An exposed face of helices poses a problem of mixed chemistry. Aromatic and aliphatic side chains lie among charged and polar ones, and a binder must cover the first kind without stripping water from the second and leaving them unpaired. The target here, a leucine-rich repeat (LRR) protein from Bacteroidota, presents such a face.

Target sequence: MINSAEEFKRLRESESKSEYQRAFTEKASIEICYDILKKYPDLAFWVAQNKTIPIEILYILAEHKNAKVRCMVARKRKIDDFILDKLREDPDEAVRYVLICNTNLSNEKKKLIKTSDSVWLEKQLKEIVENTL

Starting minibinder, 64 residues: MKKLSAKEIVEKIKKGDKSAIPYVFEDDDVDFSAVLKEARKSPEGAKKFIKLLDLFDKYYGKDV

The predicted pose of the binder on its target:
């Protein structure tokens, strides 16, 4: 278990494989995750990667200023309707494409993803929906 | 570690070159939309970019 924001930063920056794997796999409380994001905002991408990340933290990261962070939220298995509503009209085409490719979303839910601004994205959505019958 | 352009990243992705992974994920300046725009210029390139994102878990220490 990760017990402080400073511990997360140390583990992430470690050259030891076993230590930086702990940053990816070990649980941190909602409060510690929030403290990491406040003290070390550049680590938001790596907070998003943690396999045990609380869903409440994913809600915050879905609104992150960096589209790379939002892309990592868009690929999560535990996407719910709240995250989908935040990301389906994301201004970044890569976020919406990652969301279209998420195998944990039904085709009905994928159809809610905005493609009106991108002929290419519309084509990708059609191909995915049509190929899964 | 050297920085790679979106084009150089995509060339590695198209070859299945897993050495692209740290250049994609550890460089804060990498813009996924720029990489995607470059990747979609070739057949299946965008899908290979998505597959690279899925390999993140294997590369950064999942199977200990």
């Amino acid at each position: 278990m990760i017990n402080s924001a400073e511990e997360f930063k140390r583990l992430r920056e470690s050259e030891s494989k076993s230590e930086y794997q702990r940053a990816f796999t070990e649980k941190a409380s909602i409060e510690i995750c929030y403290d990491i994001l406040k003290k070390y905002p550049d680590l938001a991408f790596w907070v998003a990667q943690n396999k045990t990340i609380p869903i409440e933290i994913l809600y915050i990261l879905a609104e992150h200023k960096n589209a790379k962070v939002r892309c990592m939220v868009a690929r999560k298995r535990k996407i719910d309707d709240f995250i989908l509503d935040k990301l389906r009209e994301d201004p970044d085409e890569a976020v919406r494409y990652v969301l279209i490719c998420n195998t944990n979303l039904s085709n009905e839910k994928k159809k809610l993803i905005k493609t009106s601004d991108s002929v290419w994205l519309e084509k990708q959505l059609k191909e995915i929906v049509e190929n899964t019958l | 570690m050297k920085k790679l352009s979106a084009k150089e990243i995509v060339e590695k992705i198209k070859k299945g070159d897993k050495s692209a992974i740290p250049y994609v994920f550890e460089d804060d300046d990498v813009d996924f939309s720029a990489v995607l725009k470059e990747a979609r210029k070739s057949p299946e390139g965008a899908k290979k970019f998505i597959k690279l994102l899925d390999l993140f878990d294997k590369y950064y220490g999942k199977d200990v």

All structures and effects on binding described here are computed, and none is measured at the bench. The binder meets the target through helices 2, 3 and 4 and adjoining loops. Each design mutates the parent, the best binder so far, and is compared with it.

The first design, Val30→Ile + Arg40→Leu, ranks far worse than the starting sequence. Arg40 on binder helix 3 pairs with target Glu93 and lies against Trp120, whereas loop residue Val30 only grazes target Lys68. Leucine cannot form the salt bridge, a plausible cost, but the mutant has no reliable modelled placement in which to check this.

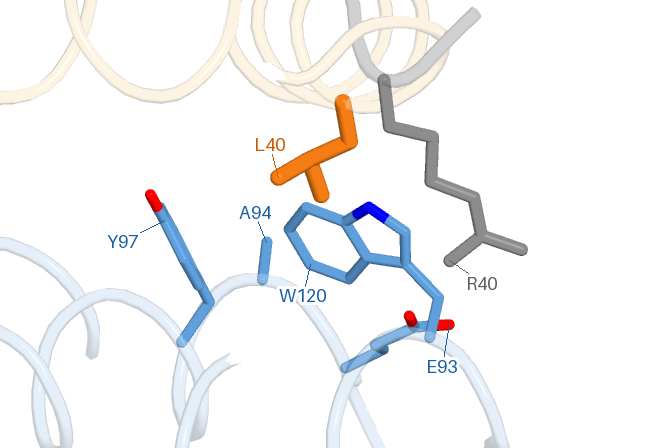
Arg40→Leu beside target Glu93 and Trp120, with the old side chain gray, the new one orange and target residues blue. These views use one predicted model apiece and draw its polar contacts as dashes; the text goes by what most predictions agree on, which may be fewer bonds.

Val24→Gln + Phe32→Ile is strongly disfavored by the calculation. In the parent, the Val24 backbone on helix 2 hydrogen-bonds to target Lys68, and Phe32 on helix 3 covers target Lys68, Cys71 and Met72. The mutant's docking is too uncertain to show whether the added polarity or the lost ring matters more.

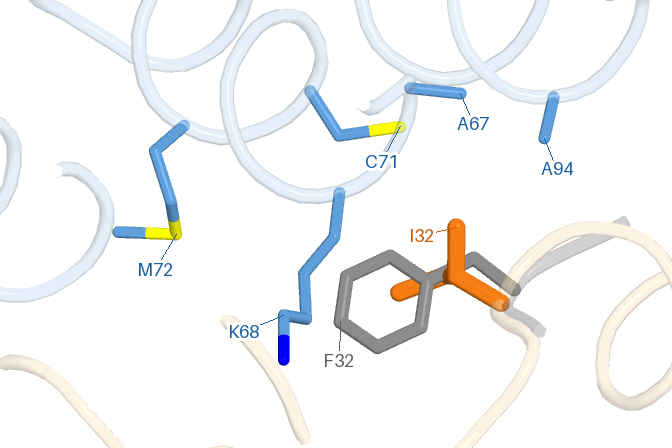
Phe32→Ile with target Lys68, Cys71 and Met72.

Phe56→Ala + Lys62→Ile is predicted to stabilize the complex. Alanine on helix 4 gives up the ring's contacts with target Phe24, Trp46 and Gln49. In the terminal loop, however, a barely engaged lysine becomes an isoleucine resting on target Phe24 and Lys51. Nonpolar packing there may outweigh the loss, and both mutations enter the parent.

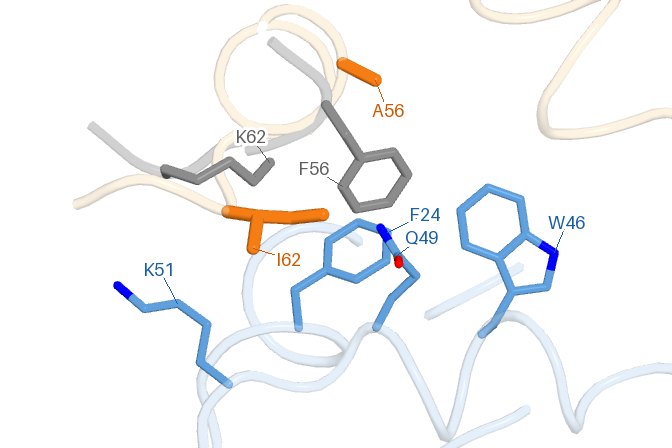
Phe56→Ala and Lys62→Ile with target Phe24, Trp46, Gln49 and Lys51.

With Ser33→Asp + Ile50→Val, the modelled interface deteriorates. Ser33 hydrogen-bonds to target Asp92, and aspartate replaces that bond with neighboring negative charges. On helix 4, the shorter valine retains target Tyr97 and Cys101 but no longer reaches Val98. Either change could contribute.

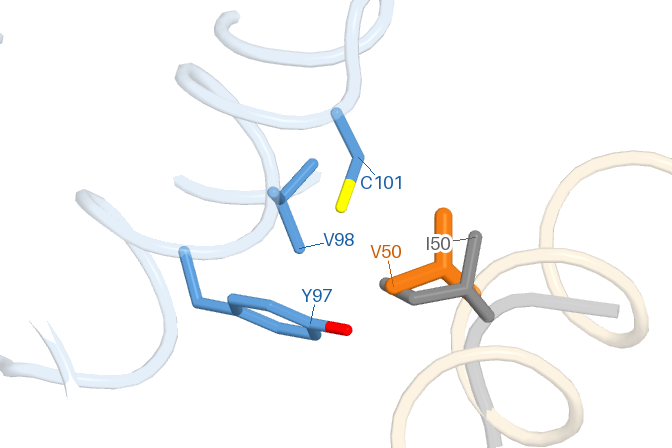
Ile50→Val facing target Tyr97, Val98 and Cys101.

Leu36→Gln + Tyr60→Phe is predicted to weaken binding greatly. Phe60 keeps the tyrosine's contacts with target Tyr20, Phe24 and Trp46. Gln36 stays against target Ala94 and Tyr97 but loses Trp120, so a polar amide on this largely nonpolar patch is the likelier liability.

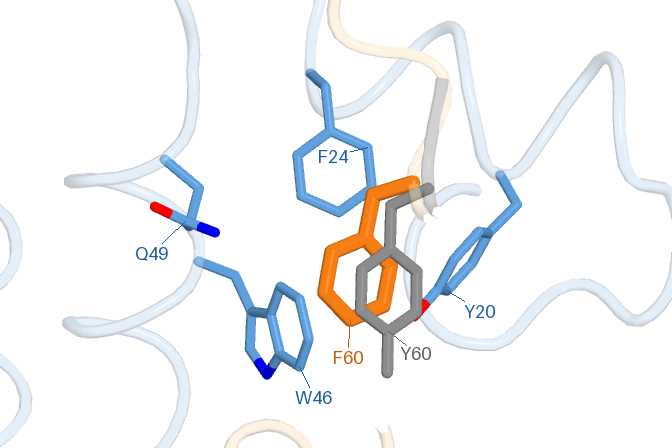
Tyr60→Phe among target Tyr20, Phe24 and Trp46.

Phe32→His + Ile50→Tyr ranks far worse. The smaller, more polar histidine keeps target Lys68 but releases Cys71 and Met72, while binder Phe25 loses target Trp46 and Met72. Tyr50 leaves target Tyr97 and gains a hydrogen bond to the Cys101 backbone, apparently too little to repay the lost packing.

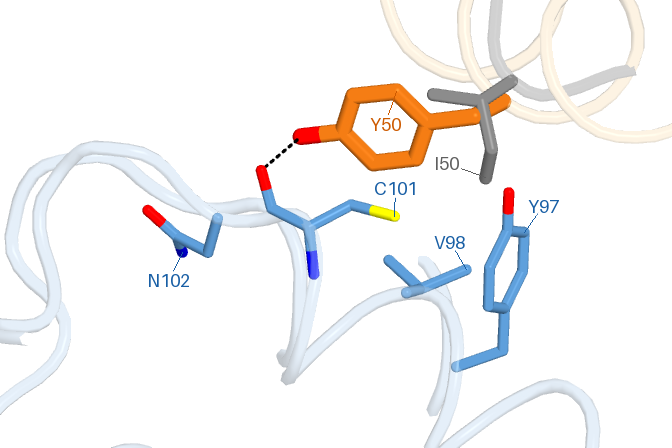
Ile50→Tyr beside target Tyr97, Val98 and Cys101.

Ile13→Leu + Leu36→Phe + Arg40→Lys + Ile50→Tyr is disfavored by the calculation. Phe36 adds target Glu93 to the leucine's contacts, and Lys40 preserves the salt bridge. Tyr50 again bonds to the backbone of target Cys101, this time losing Val98, and position 13 remains off the interface. Elsewhere, binder Glu26 loses a salt bridge to target Arg12. These mixed changes single out no cause.

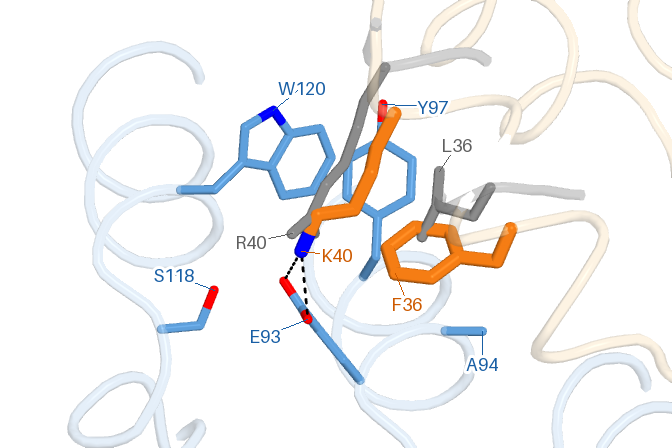
Leu36→Phe and Arg40→Lys with target Glu93, Tyr97 and Trp120.

Arg40→Tyr + Ala46→Leu is predicted to destabilize the complex severely. In the parent, both positions touch target Trp120, and Ala46 also meets target Tyr97. The mutant cannot be placed with confidence, but it shares with the first design the removal of the positive charge opposite target Glu93.

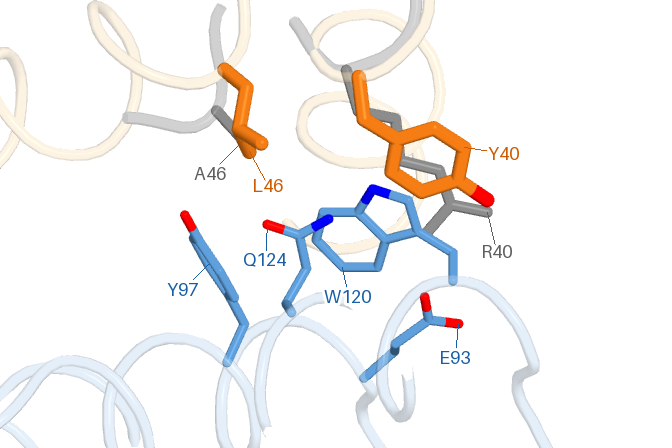
Arg40→Tyr and Ala46→Leu near target Glu93, Tyr97 and Trp120.

Leu36→Phe + Arg40→Lys + Leu53→Phe + Asp63→Ser ranks better and becomes the parent. Phe36 spreads over target Glu93, Ala94, Tyr97 and Trp120, while Lys40 keeps the salt bridge and adds a backbone hydrogen bond to that tryptophan. Where Leu53 engaged only target Arg75, Phe53 also reaches Cys71, Met72 and Val98, though it gives up a backbone hydrogen bond. Position 63 loses a marginal touch on target Lys51. Because Phe36 and Lys40 also occur in a disfavored design, the broader packing of Phe53 is an attractive explanation, but it is not isolated.

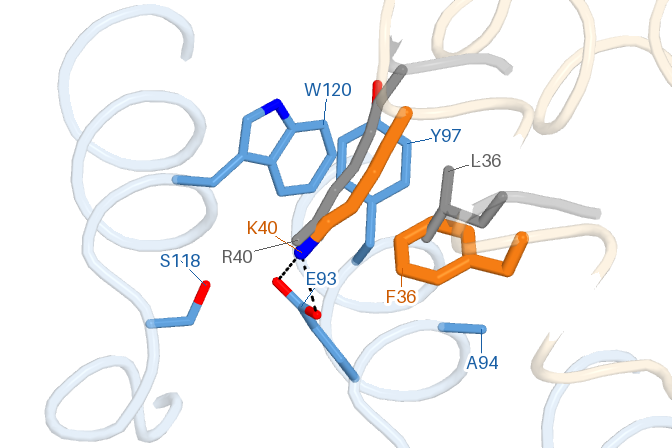
Leu36→Phe and Arg40→Lys against target Glu93, Ala94, Tyr97 and Trp120.

Ser19→Glu + Ala56→Leu is predicted to strengthen binding. Neither residue at position 19 holds a target contact. Ala56 scarcely reaches target Gln49, whereas leucine lies against Phe45, Trp46, Gln49 and Met72. The gain probably comes from covering again the hydrophobic surface vacated by binder Phe56. Both mutations are carried forward.

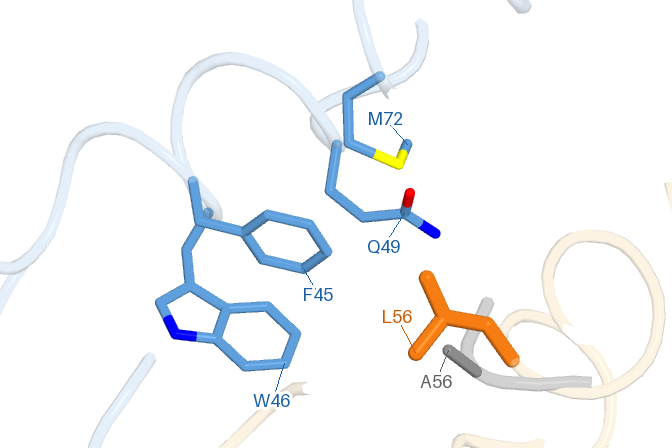
Ala56→Leu with target Phe45, Trp46, Gln49 and Met72.

Phe32→Ile + Ile50→His leaves the ranking about the same, so the parent stays. Ile32 holds target Ala67 and Lys68 but loses Cys71, and His50 holds target Tyr97 and Cys101 but loses Val98. This tolerance of Ile32 casts suspicion on Gln24 in the earlier pairing, although the parent has since changed.

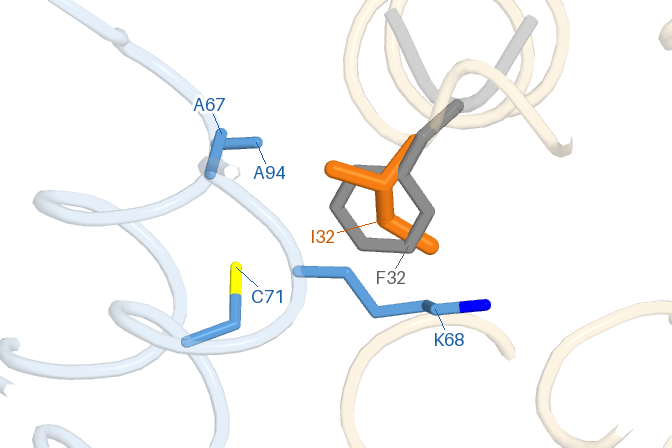
Phe32→Ile beside target Ala67, Lys68 and Cys71.

With Phe32→Ser + Lys47→Glu + Leu56→Phe + Gly61→Arg, the modelled interface deteriorates sharply. The small serine loses target Ala67 and Cys71, and Phe56 loses target Met72. Arg61 touches target Phe24, but forfeits glycine's backbone hydrogen bond to Gln21 and brings a positive charge near Lys51. Binder position 47 stays peripheral. Lost packing and repulsion may compound each other.

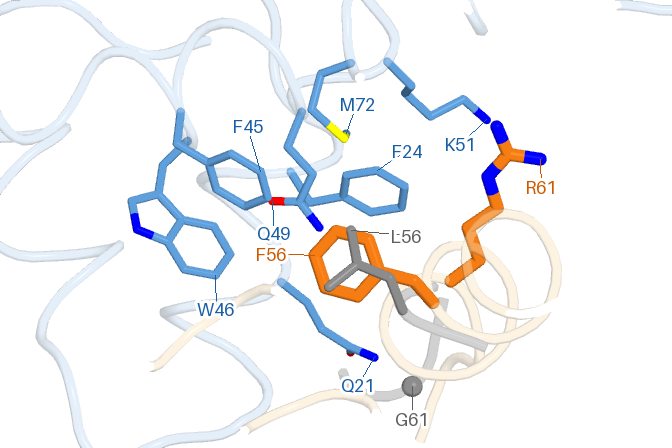
Leu56→Phe and Gly61→Arg with target Gln21, Phe24, Trp46, Lys51 and Met72.

Asp31→Asn + Ile50→Tyr ranks about level with the parent and is not kept. Position 31 has no lasting target contact before or after, and Tyr50 retains target Val98 and Cys101 while losing Tyr97. Tyrosine thus seems tolerable here, suggesting that its companions contributed to the earlier setbacks.

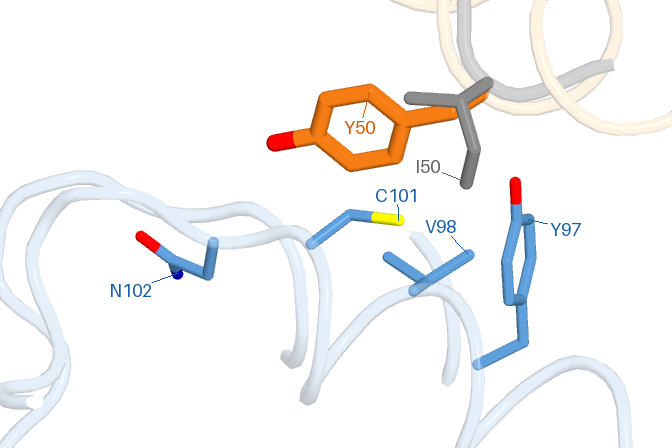
Ile50→Tyr with target Tyr97, Val98, Cys101 and Asn102.

Phe36→Asn + Asp57→Tyr is heavily disfavored by the calculation. It removes the ring lying on target Ala94, Tyr97 and Trp120, along with a carboxylate that hydrogen-bonds to target Gln49 and pairs with Lys51. No dependable arrangement emerges for the mutant, perhaps because separate parts of the interface suffer together.

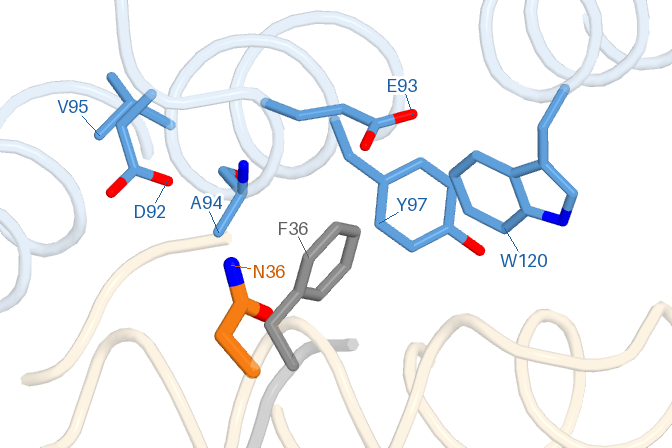
Phe36→Asn, overlaid on the parent's pose, near target Ala94, Tyr97 and Trp120.

With Val24→Leu + Phe32→Ile, the modelled interface improves, giving a new parent. Leu24 keeps the backbone hydrogen bond to target Lys68, and Ile32 touches target Ala67, Lys68 and Cys71 just as phenylalanine did, so direct contacts do not explain the gain. Nearby, binder Asp28 now meets target Asp42 and hydrogen-bonds to Asn66, which hints that the loop between the mutations settles differently.

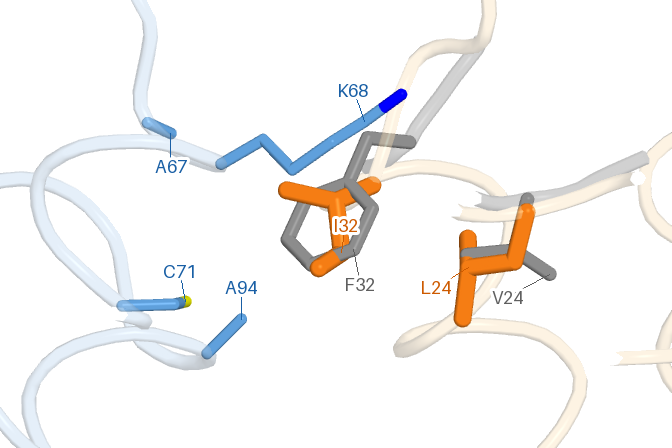
Val24→Leu and Phe32→Ile with target Ala67, Lys68 and Cys71.

Glu26→Pro + Ile50→Val is predicted to weaken binding substantially. Both positions keep their partners, target Trp46 for proline and Tyr97, Val98 and Cys101 for valine. However, binder Phe25 loses target Trp46, and binder Asp28 loses its new contacts. Proline lacks an amide hydrogen and restricts the backbone, so it may distort helix 2 and the following loop.

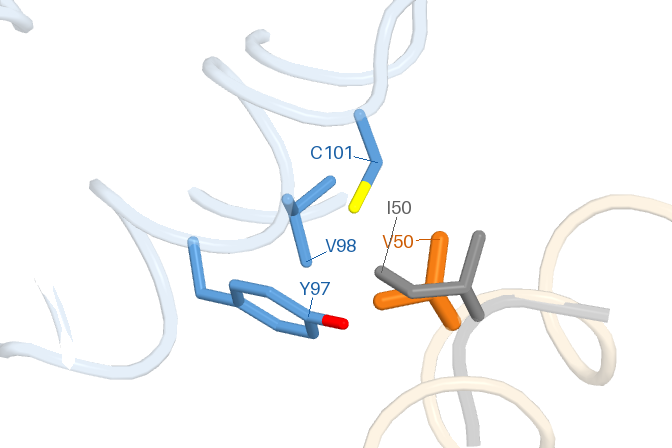
Ile50→Val against target Tyr97, Val98 and Cys101.

Phe25→Asp + Asp54→Trp ranks far worse. Asp25 gains a salt bridge to target Arg12 and still touches Trp46, but abandons the ring's packing on Phe45 and Lys68. Trp54 sacrifices the salt bridge to target Arg75 and finds no stable partner. Binder Asp57 takes up that arginine, yet the new ion pairs appear not to cover the losses.

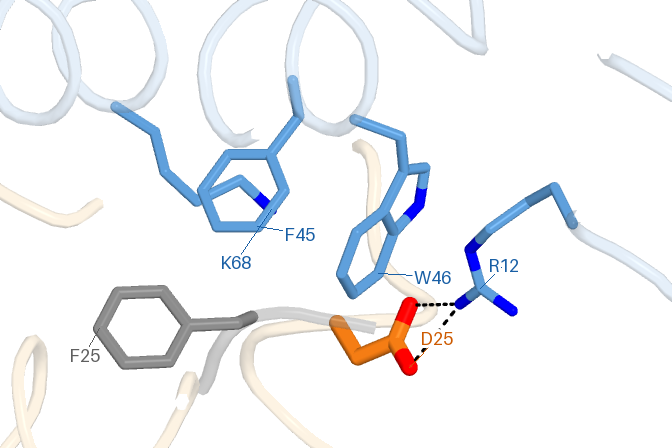
Phe25→Asp among target Arg12, Phe45, Trp46 and Lys68.

Ile32→Val + Ala46→Lys makes essentially no difference to the prediction, and the parent stands. Valine loses target Cys71. Lys46 keeps alanine's contacts with target Tyr97 and Trp120, adding a hydrogen bond to Gln124 and a salt bridge to Glu127. The effects may cancel, or these polar links may be worth little in competition with water.

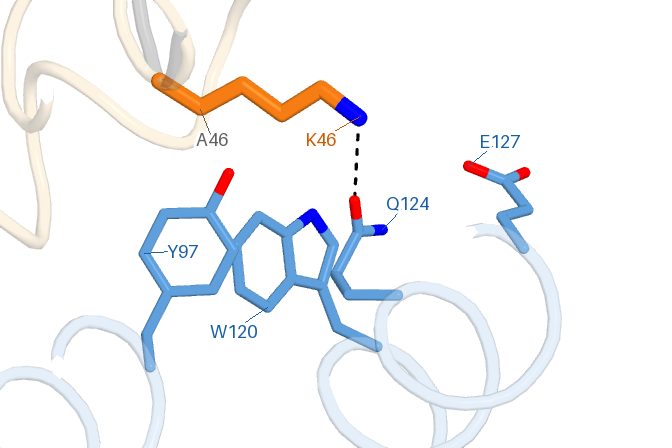
Ala46→Lys with target Tyr97, Trp120, Gln124 and Glu127.

Gly16→Asp + Asp28→Gly is predicted to destabilize the complex. Position 16 stays off the interface. Gly28 loses the aspartate's contacts with target Asp42 and Asn66, and the backbone of binder Val30 releases target Lys68. A more flexible loop could account for this, although replacing Gly16 might also strain the binder's fold.

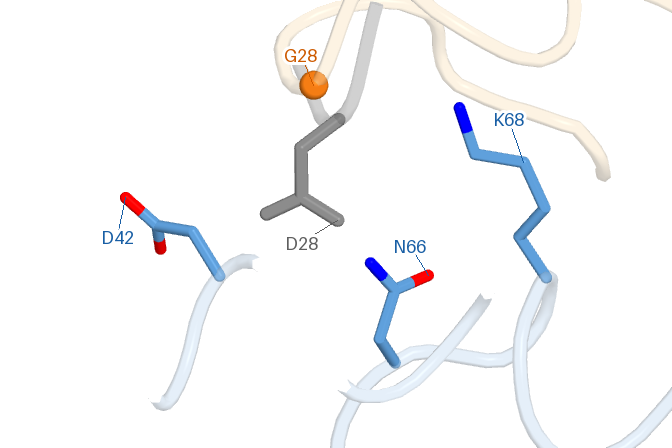
Asp28→Gly near target Asp42, Asn66 and Lys68.

The best design overall is therefore the one produced by Val24→Leu + Phe32→Ile. It also carries Glu19, Phe36, Lys40, Phe53, Leu56, Ile62 and Ser63, ranks far better than the start, and has a confidently predicted interface.

Final sequence: MKKLSAKEIVEKIKKGDKEAIPYLFEDDDVDISAVFKEAKKSPEGAKKFIKLFDLLDKYYGISV

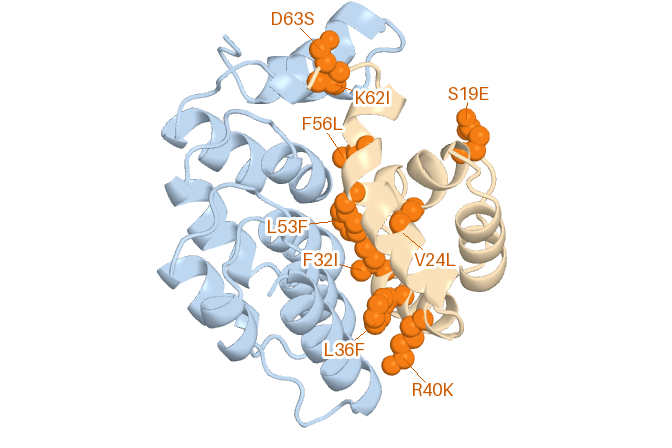
The final complex, with the target pale blue, the binder pale orange and side chains that differ from the start as orange spheres.

For this target, the predictions favor broad nonpolar coverage. Binder rings at positions 25, 36, 53 and 60 lie respectively on the target patches around Phe45 and Trp46, Tyr97 and Trp120, Cys71 and Val98, and Tyr20 and Phe24. Aliphatic side chains suit binder positions 24, 32, 56 and 62. Position 50 keeps isoleucine but appears to accept histidine or tyrosine, whereas valine occurs only in disfavored designs.

They also favor matched polar partners: a positive residue at binder position 40 for target Glu93, aspartates at 54 and 57 for target Arg75 and Lys51, serine at 33 for target Asp92, and an Asp28 loop that bonds to target Asn66 and, through its backbone, Lys68. Since mutations come in groups, these individual preferences remain inferences. The calculations argue against polar replacements at binder positions 24, 25, 32 and 36, proline at 26, glycine at 28, broken salt bridges at 40, 54 and 57, and new like charges beside target Asp92 or Lys51.